Designing an antibody against a grass BACK domain

A protein surface that mixes charged side chains with greasy ones poses a chemical problem: a binder must cover it without leaving any charge stripped of water and short of a partner. The target here, a BPM/SPOP BACK domain-containing protein from the grass family Poaceae, offers such a surface across its helices and tail. All structures and binding outcomes below are computed, not measured.

Target sequence: MDRLKAMCEQKLYSSISVQTVAATLALAEQHHCVALKDACLRFLSSRDVRRAVKATRGFKNLETSCPSVVMEFFDMAAPLP

Starting antibody Fv: VH: EVKLEESGGGLVQPGGSMKLSCAASGFSSGEYEIDWVRQSPEKGLEWVAEIDKPSNNSAIHYAESVKGRFTVSRDDSKSSVYLQMNSLRAEDTGIYYCSGGYGRYWGQGTLVTVSA VL: QVVLTQSPGIMSASPGEKVTITCSASSSVSTMYWFQQKPGTSPKLWIYSTSLLKSGVPARFRGSGSGTSYSLTISRMEAEDAATYYCQQDGLDTWTFGGGTKLEIK

Predicted structure:
Amino acid sequence: MDRLKAMCEQKLYSSISVQTVAATLALAEQHHCVALKDACLRFLSSRDVRRAVKATRGFKNLETSCPSVVMEFFDMAAPLP
Amino acid sequence: EVKLEESGGGLVQPGGSMKLSCAASGFSSGEYEIDWVRQSPEKGLEWVAEIDKPSNNSAIHYAESVKGRFTVSRDDSKSSVYLQMNSLRAEDTGIYYCSGGYGRYWGQGTLVTVSA
Amino acid sequence: QVVLTQSPGIMSASPGEKVTITCSASSSVSTMYWFQQKPGTSPKLWIYSTSLLKSGVPARFRGSGSGTSYSLTISRMEAEDAATYYCQQDGLDTWTFGGGTKLEIK
Repeated sequence: MDRLKAMCEQKLYSSISVQTVAATLALAEQHHCVALKDACLRFLSSRDVRRAVKATRGFKNLETSCPSVVMEFFDMAAPLP
Repeated sequence: EVKLEESGGGLVQPGGSMKLSCAASGFSSGEYEIDWVRQSPEKGLEWVAEIDKPSNNSAIHYAESVKGRFTVSRDDSKSSVYLQMNSLRAEDTGIYYCSGGYGRYWGQGTLVTVSA
Repeated sequence: QVVLTQSPGIMSASPGEKVTITCSASSSVSTMYWFQQKPGTSPKLWIYSTSLLKSGVPARFRGSGSGTSYSLTISRMEAEDAATYYCQQDGLDTWTFGGGTKLEIK
């Protein structure tokens, strides 16, 4: 059972992109997938990536469904250790 | 503790040049983005330029009003970001701030006056 | 380029009064930020992402809005809230700020 979960997380991991990252981040937060969440946030390290992601429908959905994660999205400009 | 400190402002004639410095302390080296923002009574707050982390190739963007005249750079060995301003105009007059963390951190500002 | 228009430019409020500051965008934006600035000091980030309060911001502040219409509300004015408030949007290729609203205490 843990193996199937790890395979699903690896699949989502490999598909992280500007178009998918906000939706994947919402799923990771909703299901408490810490490693997947961290991967989404690392992808969001780039200022240009964050700018592009803010224009997606997935980000608009994230703002309404997961407001605490939106704060983390913006914290990527100066992450704490 | 995070601290930003601008310096290098002063009086300059139109057409002149000036270089501003932003000393950044309390960040991990290269783990921060910087925005330059200026403020004047006529225009209020105006974003000028941004520079990303070195891990993101220090990607830079400029406001249209300064493109071609201003250059941003960073030297992480000195924990500093710079704004080189050339071909200065009266409308460039204002207080220049460096800001980090999407406006979570600001310096005190340095005054630039462009006047004949 | 998106133009942000704040209203009113200047206002006064008595202690305990509800305050509303508006920010209109010339075209639809996805989110709005708010900054507070007191005389002789630098701006401070006050509200993230339309409605999220920065750590340390009193709970009497609220941000709201969508599309072209955004607002900052203070449920009960206090003397320390007297400041200038700026809205700001972070678009695809430029940041823009509103002209500011100077909020004074009566």

Numbering is sequential along each chain. Binder residues carry VH or VL, and all others belong to the target. At the start, VH Glu33, VH Asp35, VH Glu50 and VL Asp90 face the target's basic cluster of Arg47, Arg50, Arg51 and Lys54, while VL Tyr33 and VL Tyr48 rest against Phe74. Each trial modifies the best design so far, called the parent, and is compared with it.

Once VH Tyr32Phe and VL Asp90Leu are introduced, the binder is predicted to become much weaker. No reliable complex emerges. VH Tyr32 only grazes Ala77, whereas VL Asp90 forms a salt bridge with Lys54 that leucine cannot make. That loss is the likelier cause, though the replacements are not tested apart.

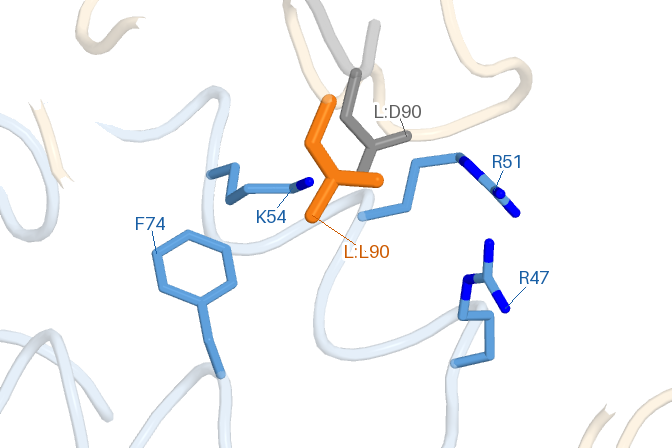
VL Asp90Leu laid onto the parent's pose near Arg47, Arg51, Lys54 and Phe74, with the old side chain gray, the new one orange and target residues blue. Only one of the repeated predictions is pictured each time, with dashes for its possible hydrogen bonds; the description keeps to bonds found in a majority of the models.

The next trial pairs VH Gly101Asn with VL Leu52His, and the computed verdict is strongly destabilizing for binding. Again the model cannot place the binder with confidence. VH Gly101, close to Ala77 and Ala78, may have no room for a side chain, while polar histidine may poorly replace the leucine covering Pro67 and Val70.

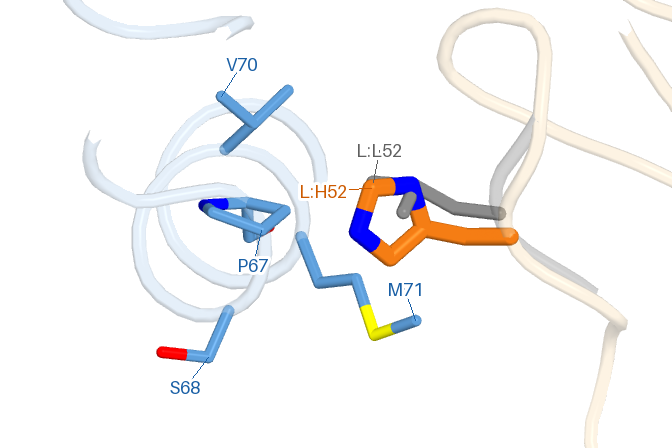
VL Leu52His laid onto the parent's pose near Pro67, Ser68, Val70 and Met71.

For VH Lys53His with VH Gly101Asn, the predicted effect is highly unfavorable. The binding mode becomes uncertain. Despite the like charge of nearby Arg50, VH Lys53 hydrogen-bonds to the backbone of Ser45 and Met76, which a shorter histidine may not reach. The recurring asparagine is equally suspect.

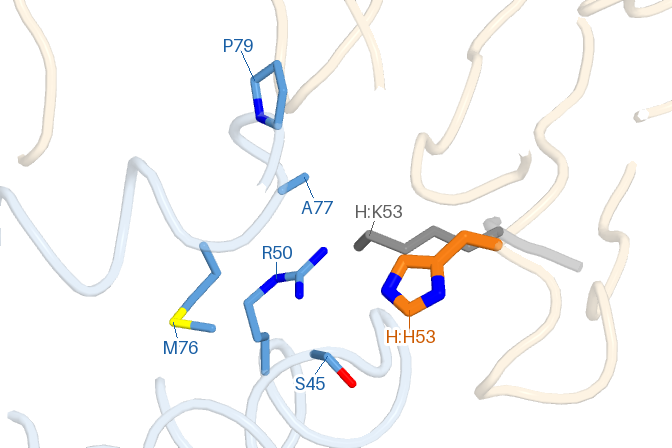
VH Lys53His near Ser45, Arg50, Met76, Ala77 and Pro79.

VH Ala59Pro and VL Asp90Glu render the binder more potent in the model. VH position 59 skims Asp48 before and after. At VL position 90, aspartate pairs only with Lys54, but the longer glutamate also reaches Arg47 and Arg51. That reach may help, although the proline's share is unknown. Both replacements enter the parent.

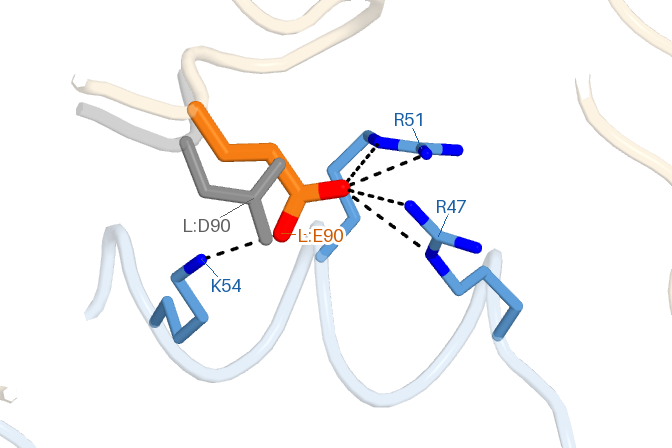
VL Asp90Glu with Arg47, Arg51 and Lys54.

All told, the VL Leu92Gly variant is expected to bind about the same. This CDR-L3 residue hydrogen-bonds to Arg51 through its backbone, and glycine keeps that bond, so the side chain seems dispensable. The parent stays, as it does after any tie or loss.

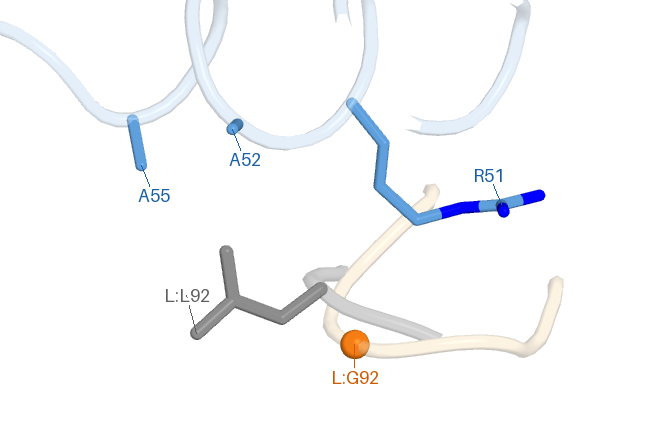
VL Leu92Gly near Arg51, Ala52 and Ala55.

With VH Glu31Trp and VH Asn56Tyr in place, modelled binding becomes far weaker. The tryptophan settles against Pro79, which glutamate only brushes. The tyrosine touches and hydrogen-bonds to Ser45, but gives up the asparagine's bond to the Ser45 backbone and its contact with Ser46. Bulky rings may fit these edges poorly, though the contacts hardly explain so large a drop.

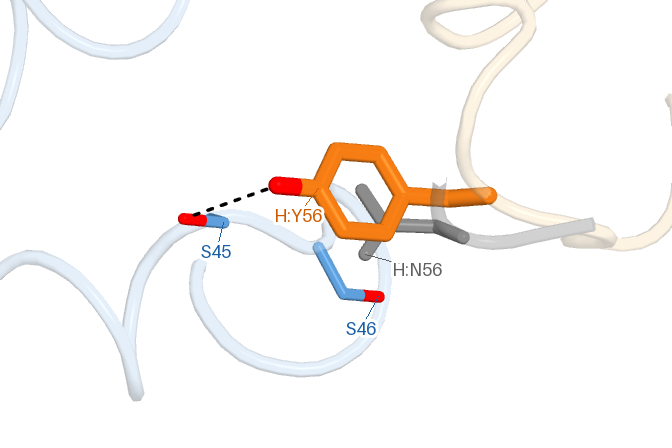
VH Asn56Tyr beside Ser45 and Ser46.

VH Arg104Leu is computed to destabilize binding. The CDR-H3 arginine forms a salt bridge with Asp75, while leucine finds no lasting partner. A new backbone hydrogen bond between VH Ser28 and Pro79 apparently fails to compensate. Since this replacement comes alone, it is good evidence for the arginine's value.

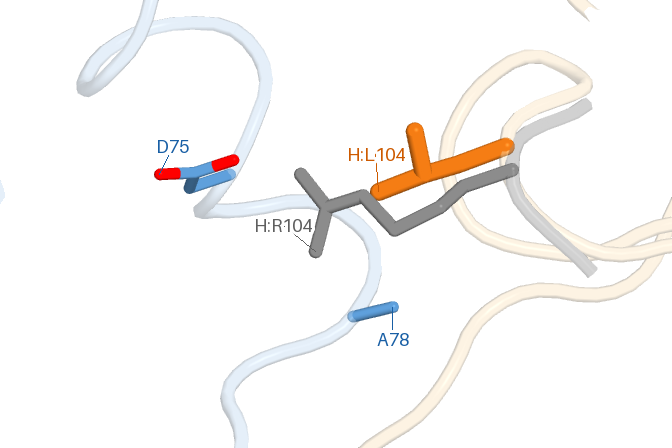
VH Arg104Leu near Asp75 and Ala78.

The predicted effect of VH Gly26Ser is unfavorable. Glycine lightly touches Leu80 and Pro81, and serine only Pro81. Elsewhere, VL Leu52 loses Val70 as VL Tyr48 gains it, VH Val2 meets Leu80, and VH Lys53 meets Ala77. These shifts give no clear explanation; perhaps CDR-H1 needs glycine's backbone freedom.

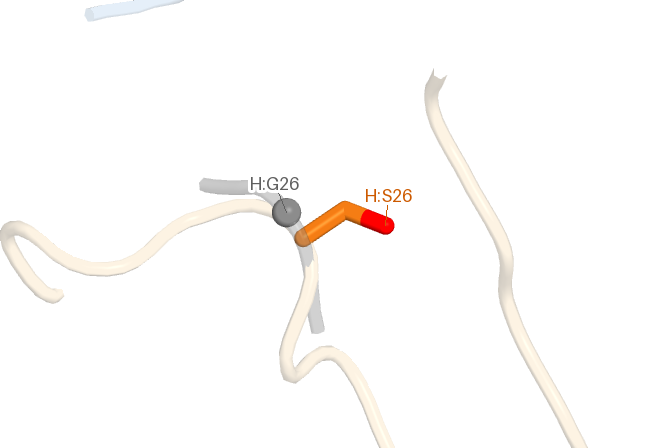
VH Gly26Ser, with no target residue close enough to be drawn.

VH Glu33Pro and VH Gly101Ser leave the binder far less potent by prediction. No dependable pose remains. VH Glu33 forms salt bridges with Arg47 and Arg50 and a backbone hydrogen bond with Ala77, and proline has neither the charge nor a backbone NH. However, every variant that replaces VH Gly101 loses its pose, so the serine may share the blame.

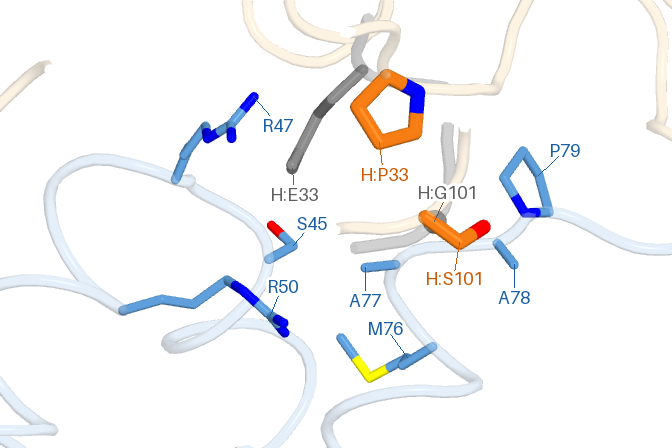
VH Glu33Pro and VH Gly101Ser near Arg47, Arg50, Ala77 and Ala78.

Overall, the VH Tyr105Ile variant is modelled to bind much like the parent. Either side chain merely brushes Ala78 and Leu80. VH Val2 gains contact with Leu80, and VH Phe27 with Pro79 and Leu80, suggesting that extra contact with the tail counts for little.

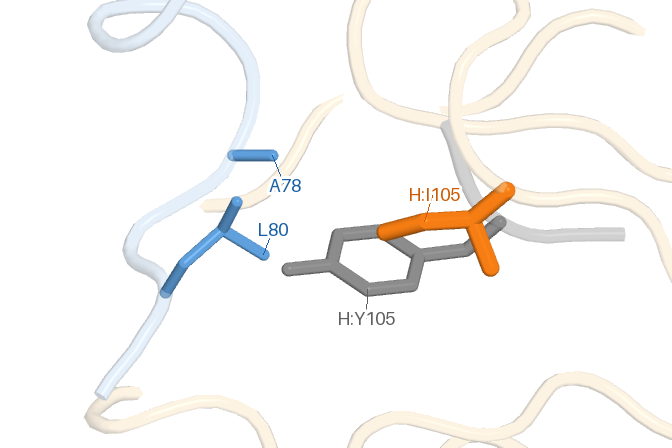
VH Tyr105Ile near Ala78 and Leu80.

Once VH Phe27Ile and VH Asp52Tyr are introduced, predicted binding weakens sharply. Isoleucine keeps the contact with Ala78, and CDR-H1 gains others along the tail. Tyrosine hydrogen-bonds to Asp48 and Arg51, but the aspartate's bond to the Arg47 backbone disappears, as does the salt bridge from VH Glu50 to Arg47. The ring plausibly disrupts the acidic surroundings of Arg47, though it is not tested alone.

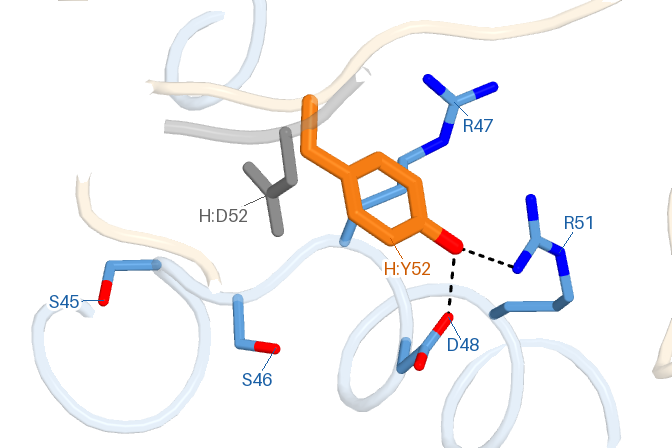
VH Asp52Tyr near Ser46, Arg47, Asp48 and Arg51.

For VH Glu31Gln with VH Tyr102Arg, the computed verdict is destabilizing. VH position 31 stays peripheral. VH Tyr102 lies against Arg47, Arg50, Phe74 and Ala77 and hydrogen-bonds to Arg50. Arginine keeps only Phe74 and brings positive charge near Arg47 and Lys54. Repulsion probably outweighs the contacts gained elsewhere, including those of VH Arg104 and VL Leu45 with Phe74.

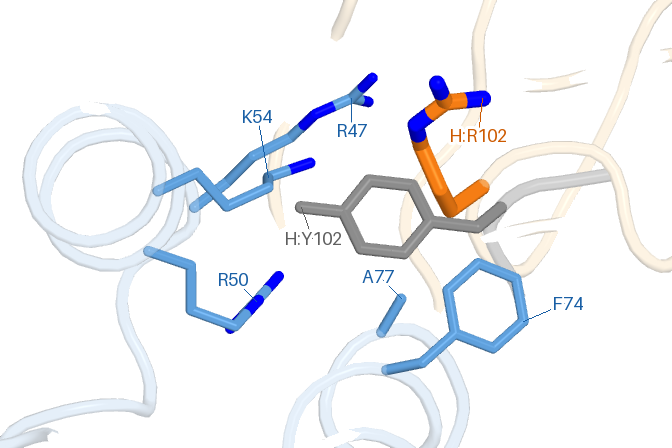
VH Tyr102Arg among Arg47, Arg50, Lys54, Phe74 and Ala77.

VH Ser28Thr with VL Glu90Asp has essentially no predicted effect. The threonine, like serine, only skims the tail. The restored aspartate loses Arg47 but pairs with Arg51 and Lys54. Either acid seems to serve, which cautions against crediting the earlier gain to glutamate's length alone.

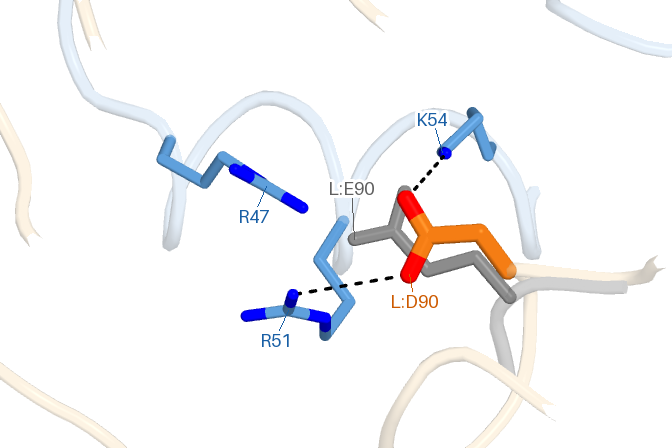
VL Glu90Asp with Arg47, Arg51 and Lys54.

VH Tyr102Glu and VL Asp93Asn make the binder more potent in the prediction. The glutamate retains the tyrosine's contacts with Arg47, Phe74 and Ala77 and forms salt bridges with Arg50 and Lys54. VL position 93 remains at the fringe of Arg51, which VL Glu90 now lies against. Charge pairing is the likelier source of the gain, though it is not isolated. Both replacements carry forward.

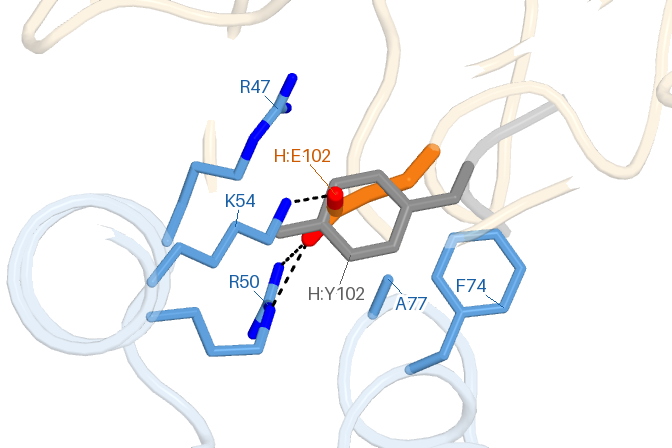
VH Tyr102Glu among Arg47, Arg50, Lys54, Phe74 and Ala77.

On balance, the VL Leu92Asn variant is expected to bind no differently. Backbone hydrogen bonds to Arg51 from VL positions 91 and 92 give way to bonds from VL Glu90 and VL Asn93, while VL Glu90 loses Arg47 and leans on Lys54. The loop seems able to hold Arg51 in several ways.

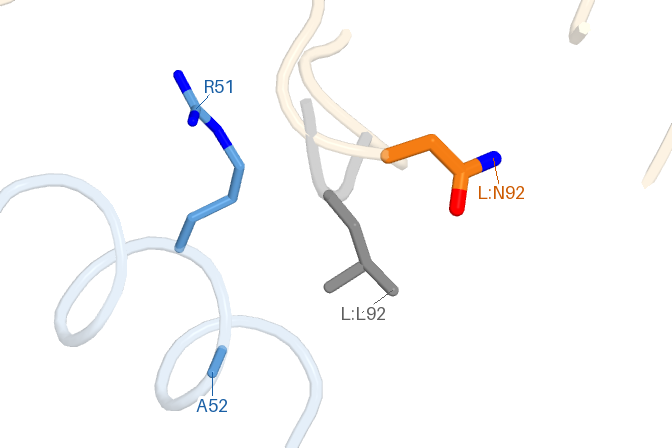
VL Leu92Asn near Arg51 and Ala52.

With VH Gly26Arg and VH Glu102Asn introduced, the modelled binder becomes much weaker. The arginine only grazes Pro81. The neutral asparagine keeps Phe74 but forfeits the salt bridges to Arg50 and Lys54, and the hydrogen bond from VH His61 to Asp48 also goes. Lost charge pairing probably matters, but replacing VH Gly26 already carries a predicted cost with serine.

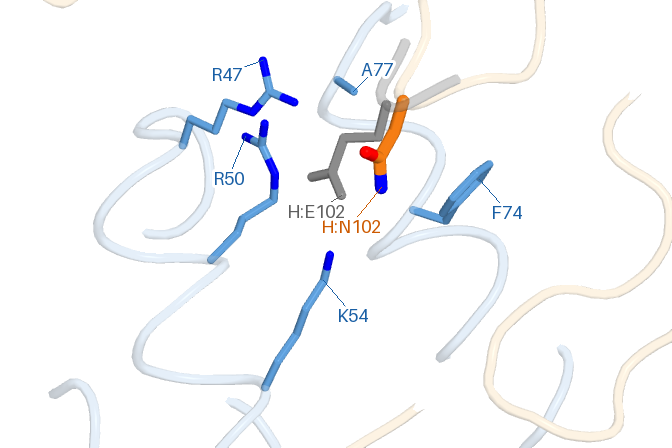
VH Glu102Asn among Arg47, Arg50, Lys54, Phe74 and Ala77.

VH Ser28His is computed to be neutral for binding. Where serine scarcely meets the tail, histidine lies along Pro79, Leu80 and Pro81 and makes a backbone hydrogen bond with Pro79. The tail may be too mobile to reward such contacts.

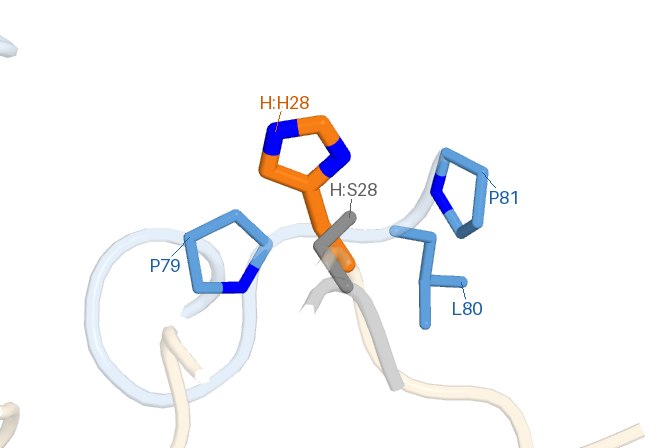
VH Ser28His beside Pro79, Leu80 and Pro81.

The predicted effect of VL Trp95Ile is favorable. Tryptophan lightly touches Arg47, and isoleucine lightly touches Arg47 and Arg51. VL Ser49 gains contact with Phe74 and VL Glu90 with Lys54, while VH Asp52, VH Glu102 and VL Glu90 each lose an interaction with Arg47. These exchanges do not clearly explain the gain; a smaller side chain may let its neighbors settle. The replacement is kept.

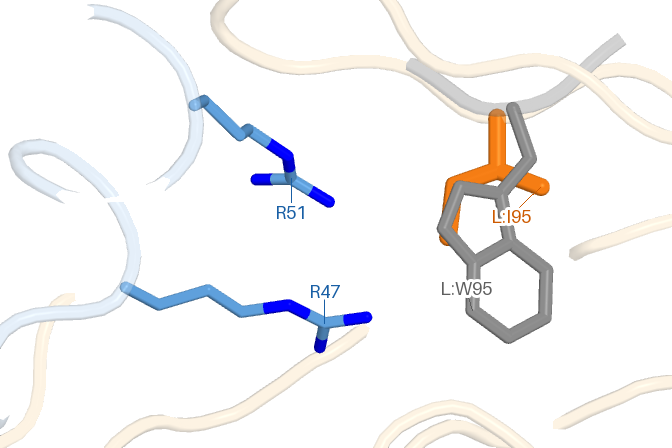
VL Trp95Ile near Arg47 and Arg51.

The best design overall combines VH Ala59Pro, VH Tyr102Glu, VL Asp90Glu, VL Asp93Asn and VL Trp95Ile. It has a confidently modelled interface and is predicted to bind far better than the start.

Final sequence: VH: EVKLEESGGGLVQPGGSMKLSCAASGFSSGEYEIDWVRQSPEKGLEWVAEIDKPSNNSPIHYAESVKGRFTVSRDDSKSSVYLQMNSLRAEDTGIYYCSGGEGRYWGQGTLVTVSA VL: QVVLTQSPGIMSASPGEKVTITCSASSSVSTMYWFQQKPGTSPKLWIYSTSLLKSGVPARFRGSGSGTSYSLTISRMEAEDAATYYCQQEGLNTITFGGGTKLEIK

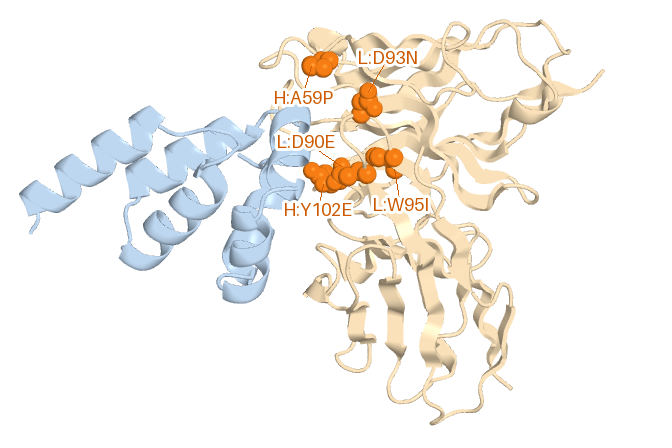
The final complex, with the target pale blue, the binder pale orange and side chains that differ from the start as orange spheres.

For this target, the predictions favor acids facing the basic cluster: VH Glu33, VH Asp35 and VH Glu50 around Arg47, VH Glu102 between Arg50 and Lys54, and either acid at VL position 90 for Arg51 and Lys54. Asp75 is best answered by a positive charge, VH Arg104. The favored design covers Phe74 with VL Tyr33 and VL Tyr48, covers Pro67 and Val70 with VL Leu52, and retains hydrogen bonds from VH Asp52, VH Lys53 and VH Asn56 to the target's backbone.

The predictions also favor isoleucine over tryptophan at VL position 95 and glycine at VH position 26, while extra tail contacts and changes at VL position 92 offer little. On evidence from paired replacements only, they argue against any side chain at VH position 101, bulky rings at VH positions 52 and 56, and removing acids or adding positive charge opposite the basic cluster.